# Exploring an antibody interface with a Rho-binding antiterminator

Our target is a Rho-binding antiterminator from Cytophagales: MYMTTSAYTPISCTFHGYLESWMKQQQACKIRYRQDDGSSVQVSSRIIDLFSWQGAEYLLMEKGQLIRLERLESVNDTSSLGLEI

We start from this antibody Fv, with its heavy chain (HC) and light chain (LC) each numbered sequentially: VH: DVQLKQSGPGLVQPSQSLSITCTVSGFSLNAYLIHWVRQSPGKGLEWLGVILNEEMKKYNAAFISRLTISKDNSKSQVFFKMNSLQANDTGIYYCGRQESSKKIGYWGQGTSVTVSS VL: DIQMTQTTSSLSASLGDRVTISCRASQDISKYLNWYQQKPDGTVKLLIYYASSLQSGVPSRFSGSGSGTDYSLTISNLEQEDIATYFCQQSYSDTLTFGGGTKLEIK

Folding the sequences together gives this model.
Amino acid sequence: MYMTTSAYTPISCTFHGYLESWMKQQQACKIRYRQDDGSSVQVSSRIIDLFSWQGAEYLLMEKGQLIRLERLESVNDTSSLGLEI
Amino acid sequence: DVQLKQSGPGLVQPSQSLSITCTVSGFSLNAYLIHWVRQSPGKGLEWLGVILNEEMKKYNAAFISRLTISKDNSKSQVFFKMNSLQANDTGIYYCGRQESSKKIGYWGQGTSVTVSS
Amino acid sequence: DIQMTQTTSSLSASLGDRVTISCRASQDISKYLNWYQQKPDGTVKLLIYYASSLQSGVPSRFSGSGSGTDYSLTISNLEQEDIATYFCQQSYSDTLTFGGGTKLEIK
Repeated sequence: MYMTTSAYTPISCTFHGYLESWMKQQQACKIRYRQDDGSSVQVSSRIIDLFSWQGAEYLLMEKGQLIRLERLESVNDTSSLGLEI
Repeated sequence: DVQLKQSGPGLVQPSQSLSITCTVSGFSLNAYLIHWVRQSPGKGLEWLGVILNEEMKKYNAAFISRLTISKDNSKSQVFFKMNSLQANDTGIYYCGRQESSKKIGYWGQGTSVTVSS
Repeated sequence: DIQMTQTTSSLSASLGDRVTISCRASQDISKYLNWYQQKPDGTVKLLIYYASSLQSGVPSRFSGSGSGTDYSLTISNLEQEDIATYFCQQSYSDTLTFGGGTKLEIK
């Protein structure tokens, strides 16, 4: 049974746990994510909040930028991909 | 230091509007969700709504027809407006800053509101 | 909406006592439960989050416990400054709800 070719890649529970830990420590994080146009950017920011809104989960950064968790590629060189869900 | 300071009137006539301004300092308003909560006699605390920005705000369903929450990040101010007040809207109104996990870690001092009959 | 019930509306105790304040949710809230203190002057502060985690700056005589639908706040060794009303609040849903409060008085 092969997997669908959907571009959707859900965030793992393990990766979510790392995000929560870094947020609680108020640690500046190296955050890489995919933008709407498909390009990747990397920024340095503390994680201010992780919250759900209308069925999606978001990461809120120091300057008010919101990132859907499913768009995260890595944080602090920890990849969101390949981790167990 | 994180502070939320509230303004607004103490006495409101029935069917009039209530306006409260929550002015924040010690943090960037654009990076935090702000909640509004009231305490009425005999009901305890009642959540009214939350705002991050104009696309991300939510109201308690019981108040959605008469409540507007808005903000001005450049002035560090959040605005609360509720229309058609009645006697049972008498109470203390608070703004509060969300911390992770939808806990309200910092609270304004409260605005006491009396709706005379 | 998730209803939060604090059946004890007021409680009287002596300095040095240990008291427990109960809170019940209308459904399982998976420990997404916070406790707040409202002083007589109206000042509100967060005490406990995620059922049992102590907020920074809160004295260790405050503790929280519970799971599922049943939660409690325990205050050990009561002090004069603990005169307040205590509220539970669920953070499980996007619509936050609070208990009716428990007013603590010291004899």

Every structure and effect we discuss is a prediction, and none rests on a binding measurement.

## Trial 1: HC L33I

We begin in CDR-H1, where HC L33 rests against the target's F51, and substitute isoleucine. Predicted binding is sharply reduced, and the complex can no longer be modelled reliably. The two side chains are isomers, but isoleucine branches closer to the backbone, which may spoil the fit against the ring. The starting design remains our reference, the best design so far.

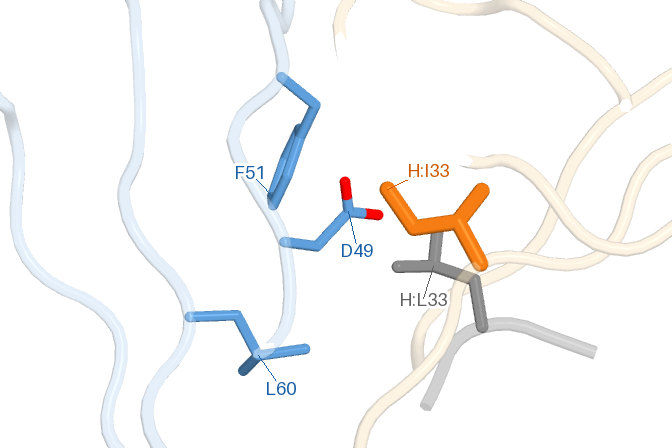
HC L33I near target D49, F51 and L60, with the old side chain in gray, the new one in orange and the target's residues in blue. Here and below, any dashes link polar atoms that lie close in one sampled model; the text goes by what most predictions agree on, which may be fewer bonds.

## Trial 2: HC V50I

Now we move to CDR-H2, where HC V50 lies against the target's W53. With isoleucine here, predicted binding is improved. HC I50 meets the same tryptophan, and its extra carbon probably covers more of that broad ring. This design becomes the reference.

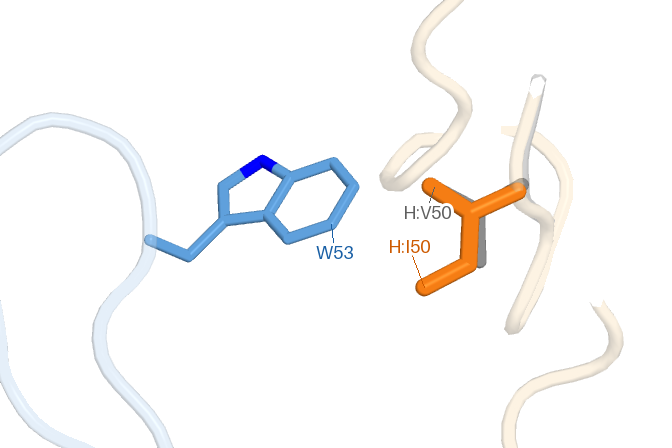
HC V50I beside target W53.

## Trial 3: HC K57R and LC Y92F

Here we have two conservative substitutions. HC K57, in CDR-H2, only grazes target W53, while LC Y92, in CDR-L3, has no lasting contact with the target. Predicted affinity is much lower, and no dependable binding mode emerges. Such marginal contacts do not explain the loss, and we cannot tell which change is responsible. We keep neither.

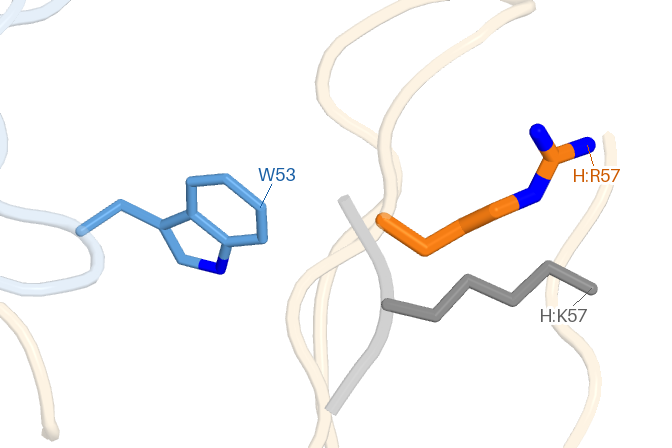
HC K57R near target W53.

## Trial 4: HC S100V

In CDR-H3, HC S100 sits against M23, on a helix of the target. Replacing it with valine leaves predicted binding greatly reduced, with the antibody's placement uncertain. A methionine neighbor might seem to invite a hydrophobic partner, but this spot may need serine's small size or its hydroxyl. Serine stays.

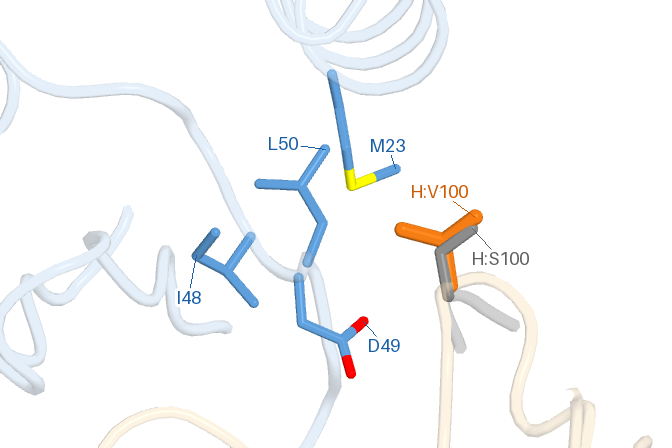
HC S100V, overlaid on the earlier design's pose, with target M23, I48, D49 and L50.

## Trial 5: HC M56Q

HC M56, in CDR-H2, nestles among the target's F51, W53, Y58 and L66. We try glutamine, which has a similar length. Predicted affinity is far lower, and the model settles on no convincing complex. A polar amide is probably a poor substitute for methionine in these aromatic and aliphatic surroundings, so the reference stands.

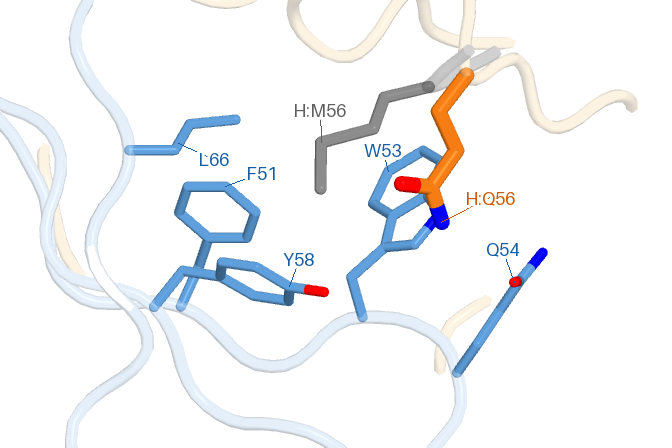
HC M56Q, superimposed on the earlier design's pose, with target F51, W53, Q54, Y58 and L66.

## Trial 6: HC N53W and HC K58I

Both of these substitutions fall in CDR-H2. HC N53 has no regular partner on the target, whereas HC K58 leans on target W53. Together they leave predicted binding severely reduced, without a trustworthy pose. The added tryptophan could crowd the interface, or isoleucine could lack lysine's reach, but this trial cannot separate the two. Both are dropped.

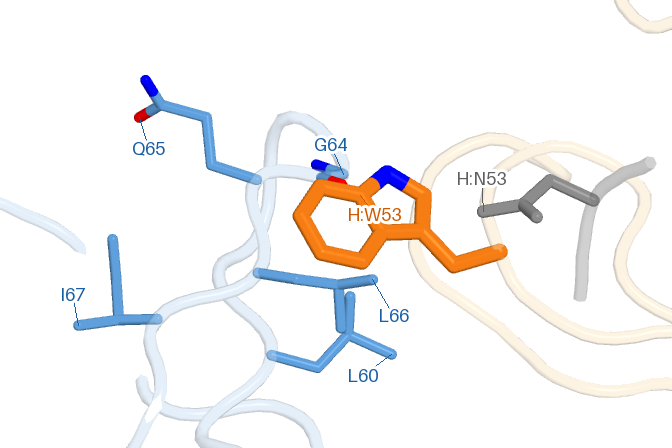
HC N53W, placed on the earlier design's pose, with target L60, G64, Q65, L66 and I67.

## Trial 7: HC E99G

Back in CDR-H3, HC E99 just brushes the target's D49, and glycine removes its side chain altogether. The result is a much lower predicted affinity and an unresolved binding mode. So faint a contact cannot account for this. Perhaps the glutamate helps the loop hold its shape, and we retain it.

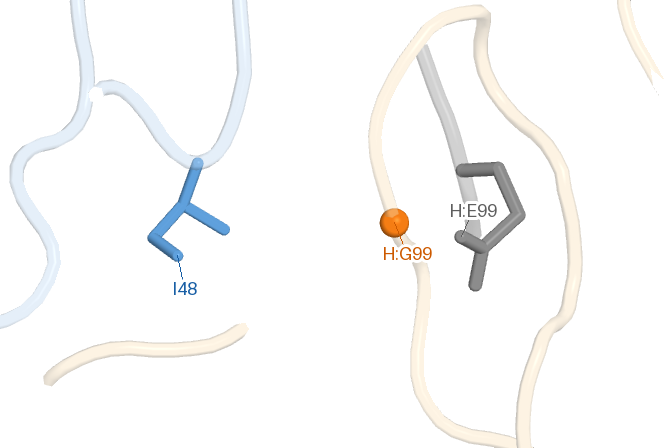
HC E99G near target I48.

## Trial 8: HC S101N

Further along the same loop, HC S101 also makes only glancing contact with target D49. With asparagine in its place, predicted binding is reduced. HC N101 finds no consistent partner on the target, so the larger side chain apparently offers nothing in return for the contact it loses. The reference is unchanged.

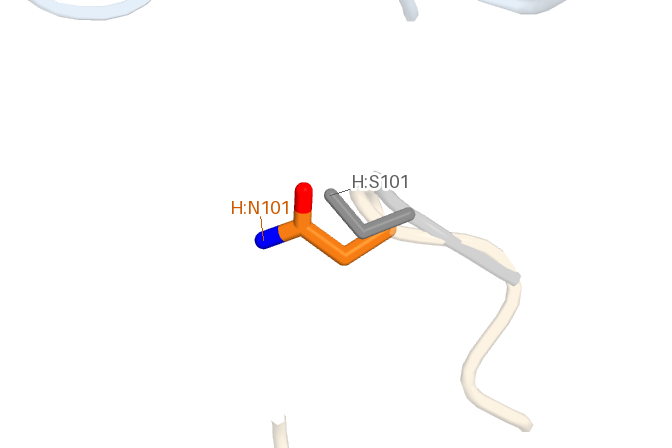
HC S101N, with no target residue close enough to be drawn.

## Trial 9: HC M56I

We return to HC M56 and its neighbors on the target, F51, W53, Y58 and L66, this time with isoleucine. Predicted binding is greatly reduced, and again we have no reliable pose. Glutamine offered length and isoleucine offers hydrophobicity, yet neither replaces methionine. The site seems to need both properties in one flexible side chain, so methionine remains.

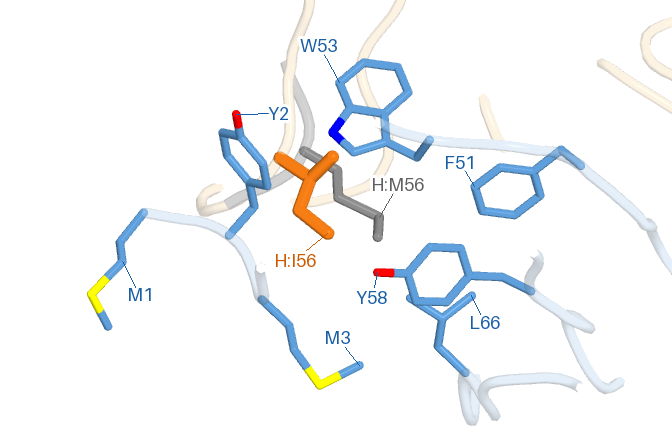
HC M56I with target M1, Y2, M3, F51, W53, Y58 and L66.

## Trial 10: HC Q98R

HC Q98, in CDR-H3, forms a hydrogen bond with D49 on a strand of the target. When we substitute arginine, predicted affinity is higher. HC R98 lies against the aspartate and forms a salt bridge with it. Giving that carboxylate a positive partner in place of a neutral one is the likely benefit, and this design is our new reference.

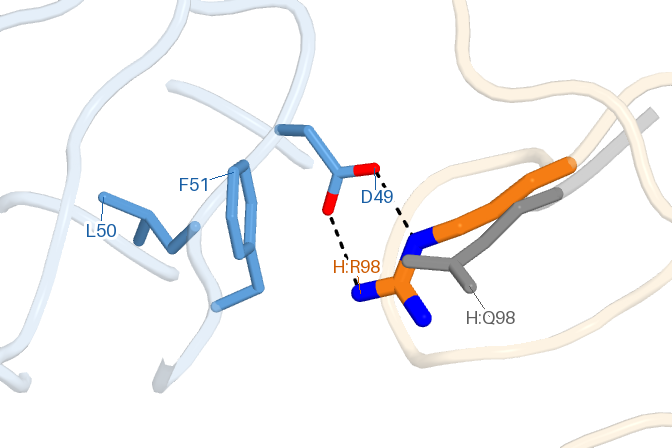
HC Q98R with target D49, L50 and F51.

## Trial 11: HC E99A and HC S100K

Next we change two neighbors in CDR-H3: HC E99, at the fringe of target D49, and HC S100, which touches target M23. For the pair, predicted affinity is far lower. HC A99 has no persistent contact, while HC K100 keeps target M23 and also reaches target K24. Bringing like charges together may be costly, as may losing the glutamate, but we cannot divide the blame. Neither substitution carries forward.

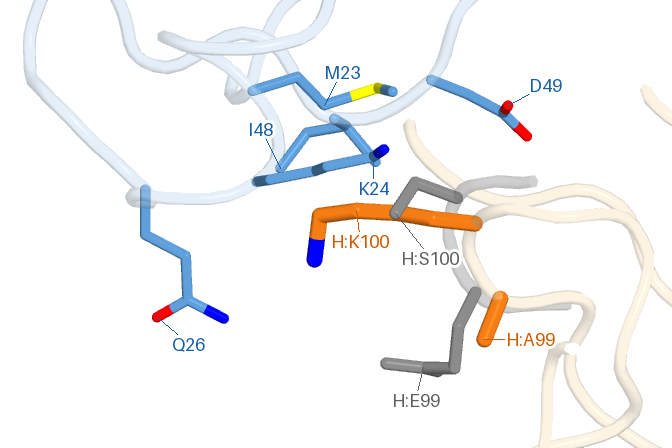
HC S100K and HC E99A with target M23, K24, Q26, I48 and D49.

## Trial 12: HC L52Q

In the reference, HC L52 of CDR-H2 presses against the target's L66. We exchange it for glutamine, and predicted binding is reduced. HC Q52 only skims target L60 and L66, which suggests that a polar group settles poorly on this hydrophobic surface. We set the substitution aside.

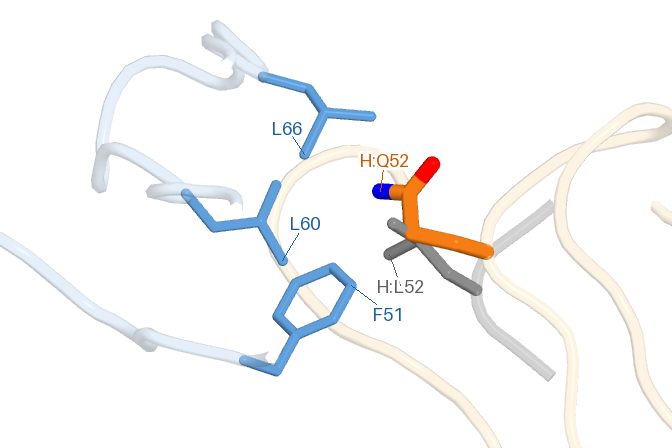
HC L52Q with target F51, L60 and L66.

## Trial 13: HC Y32L

HC Y32, in CDR-H1, lies against target I48. Trading its ring for leucine gives a lower predicted affinity. HC L32 makes no sustained contact; HC F27 now meets target I48, and HC K58 loses touch with target W53. These shifts suggest that the tyrosine helps seat the antibody as a whole, and it stays.

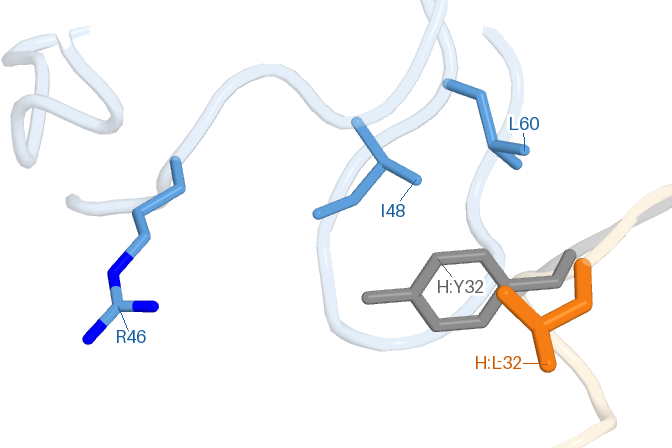
HC Y32L with target R46, I48 and L60.

## Trial 14: LC D94I

Over in CDR-L3, LC D94 has no stable contact with the target. With isoleucine at this position, predicted binding is improved. LC I94 now rests on target W53, so the light chain joins the heavy chain around that ring. A nonpolar side chain plausibly suits the tryptophan better than a carboxylate does. We adopt this design as the reference.

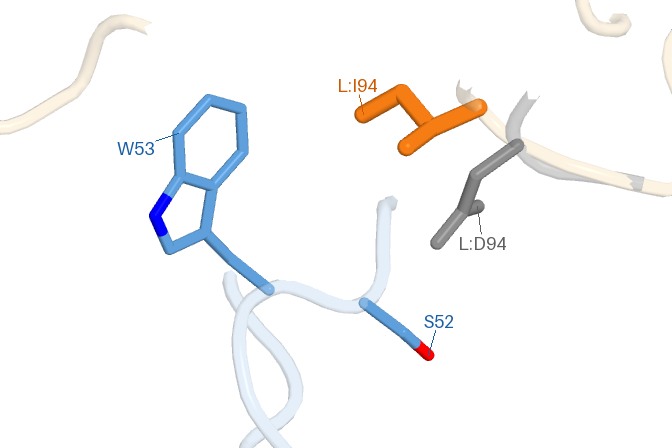
LC D94I beside target S52 and W53.

## Trial 15: HC S100K

Now lysine alone replaces HC S100, the serine against target M23. Predicted affinity is lower. HC K100 touches target M23, K24 and Q26, so a wider reach does not guarantee a better interface. Repulsion from target K24 may contribute, although the valine result points to a more general preference for a small residue. We keep the serine.

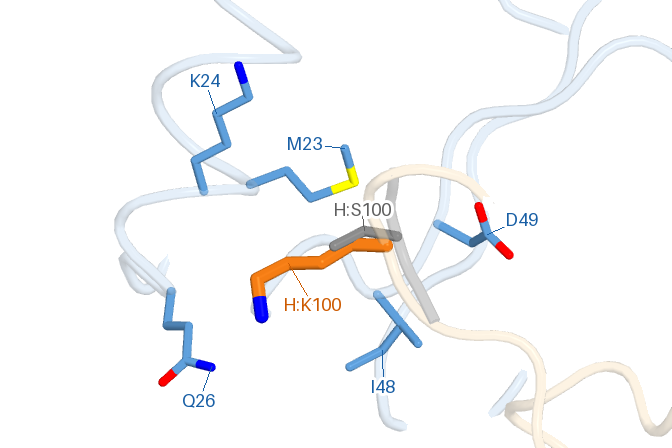
HC S100K with target M23, K24, Q26, I48 and D49.

## Trial 16: HC N30K and HC L52V

HC N30, in CDR-H1, hydrogen-bonds to the backbone of K63 in a target loop, and HC L52 contacts target L60 and L66 in the current reference. With both substitutions, predicted binding is improved. HC K30 preserves the backbone bond and adds contact with target G64, while HC V52 shifts to target F51 and W53. Lysine's reach or valine's compact fit against the rings could explain the gain, but neither is tested alone. Both enter the reference.

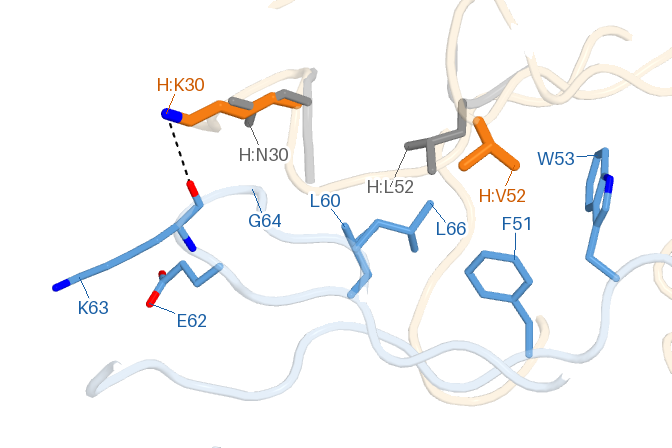
HC L52V and HC N30K with target F51, W53, L60, E62, K63, G64 and L66.

## Trial 17: HC V52S

We take HC V52, which sits against target F51 and W53, and substitute serine. Predicted binding is drastically reduced, and no credible pose remains. Together with the glutamine result, this suggests that the position needs a nonpolar side chain. Valine stays.

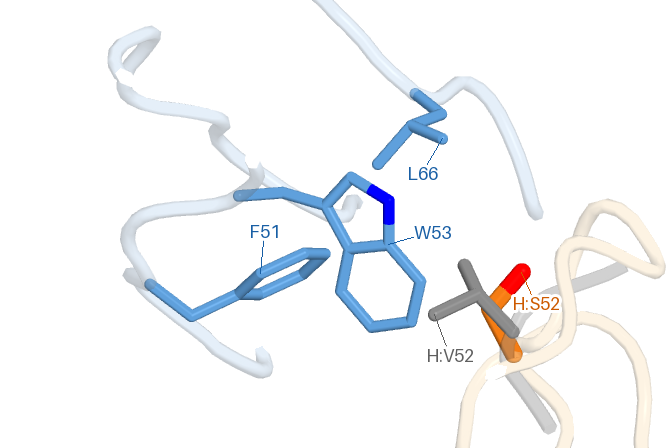
HC V52S, overlaid on the earlier design's pose, with target F51, W53 and L66.

## What the predictions favor

The best design comes from trial 16 and carries HC N30K, V50I, L52V and Q98R, together with LC D94I. Its interface is modelled with confidence, and its predicted affinity is much higher than that of the starting design.

Here is its sequence: VH: DVQLKQSGPGLVQPSQSLSITCTVSGFSLKAYLIHWVRQSPGKGLEWLGIIVNEEMKKYNAAFISRLTISKDNSKSQVFFKMNSLQANDTGIYYCGRRESSKKIGYWGQGTSVTVSS VL: DIQMTQTTSSLSASLGDRVTISCRASQDISKYLNWYQQKPDGTVKLLIYYASSLQSGVPSRFSGSGSGTDYSLTISNLEQEDIATYFCQQSYSITLTFGGGTKLEIK

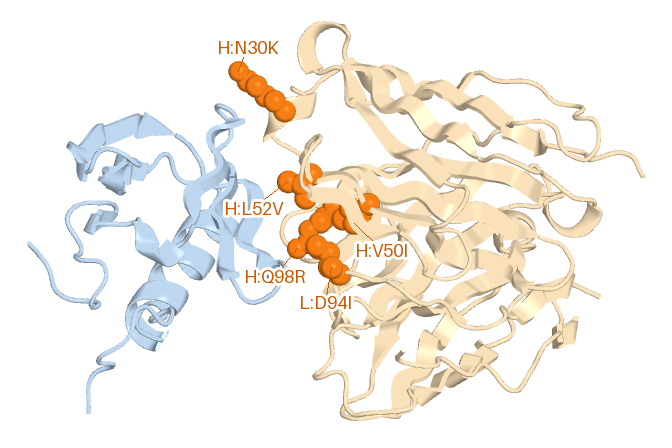
The whole final complex, with the target in pale blue, the binder in pale orange and the side chains that differ from the start as orange spheres.

Above all, the predictions favor well-fitted hydrophobic side chains around the target's F51 and W53. HC L33, I50 and V52 and LC I94 provide them, and HC K58 also lies against the tryptophan. HC M56 adds a long, flexible, nonpolar chain that meets target W53, Y58 and L66.

Around that core, they favor arginine at HC 98 to pair with target D49, tyrosine at HC 32 against target I48, and a small serine at HC 100 beside target M23. Lysine at HC 30 holds the backbone of target K63, though its separate contribution is unknown.

They argue against polar residues at HC 52 and 56, isoleucine at HC 33 and 56, larger side chains at HC 100 and 101, and removing the glutamate at HC 99. For this target, predicted binding appears to depend as much on a side chain's shape as on its chemical class.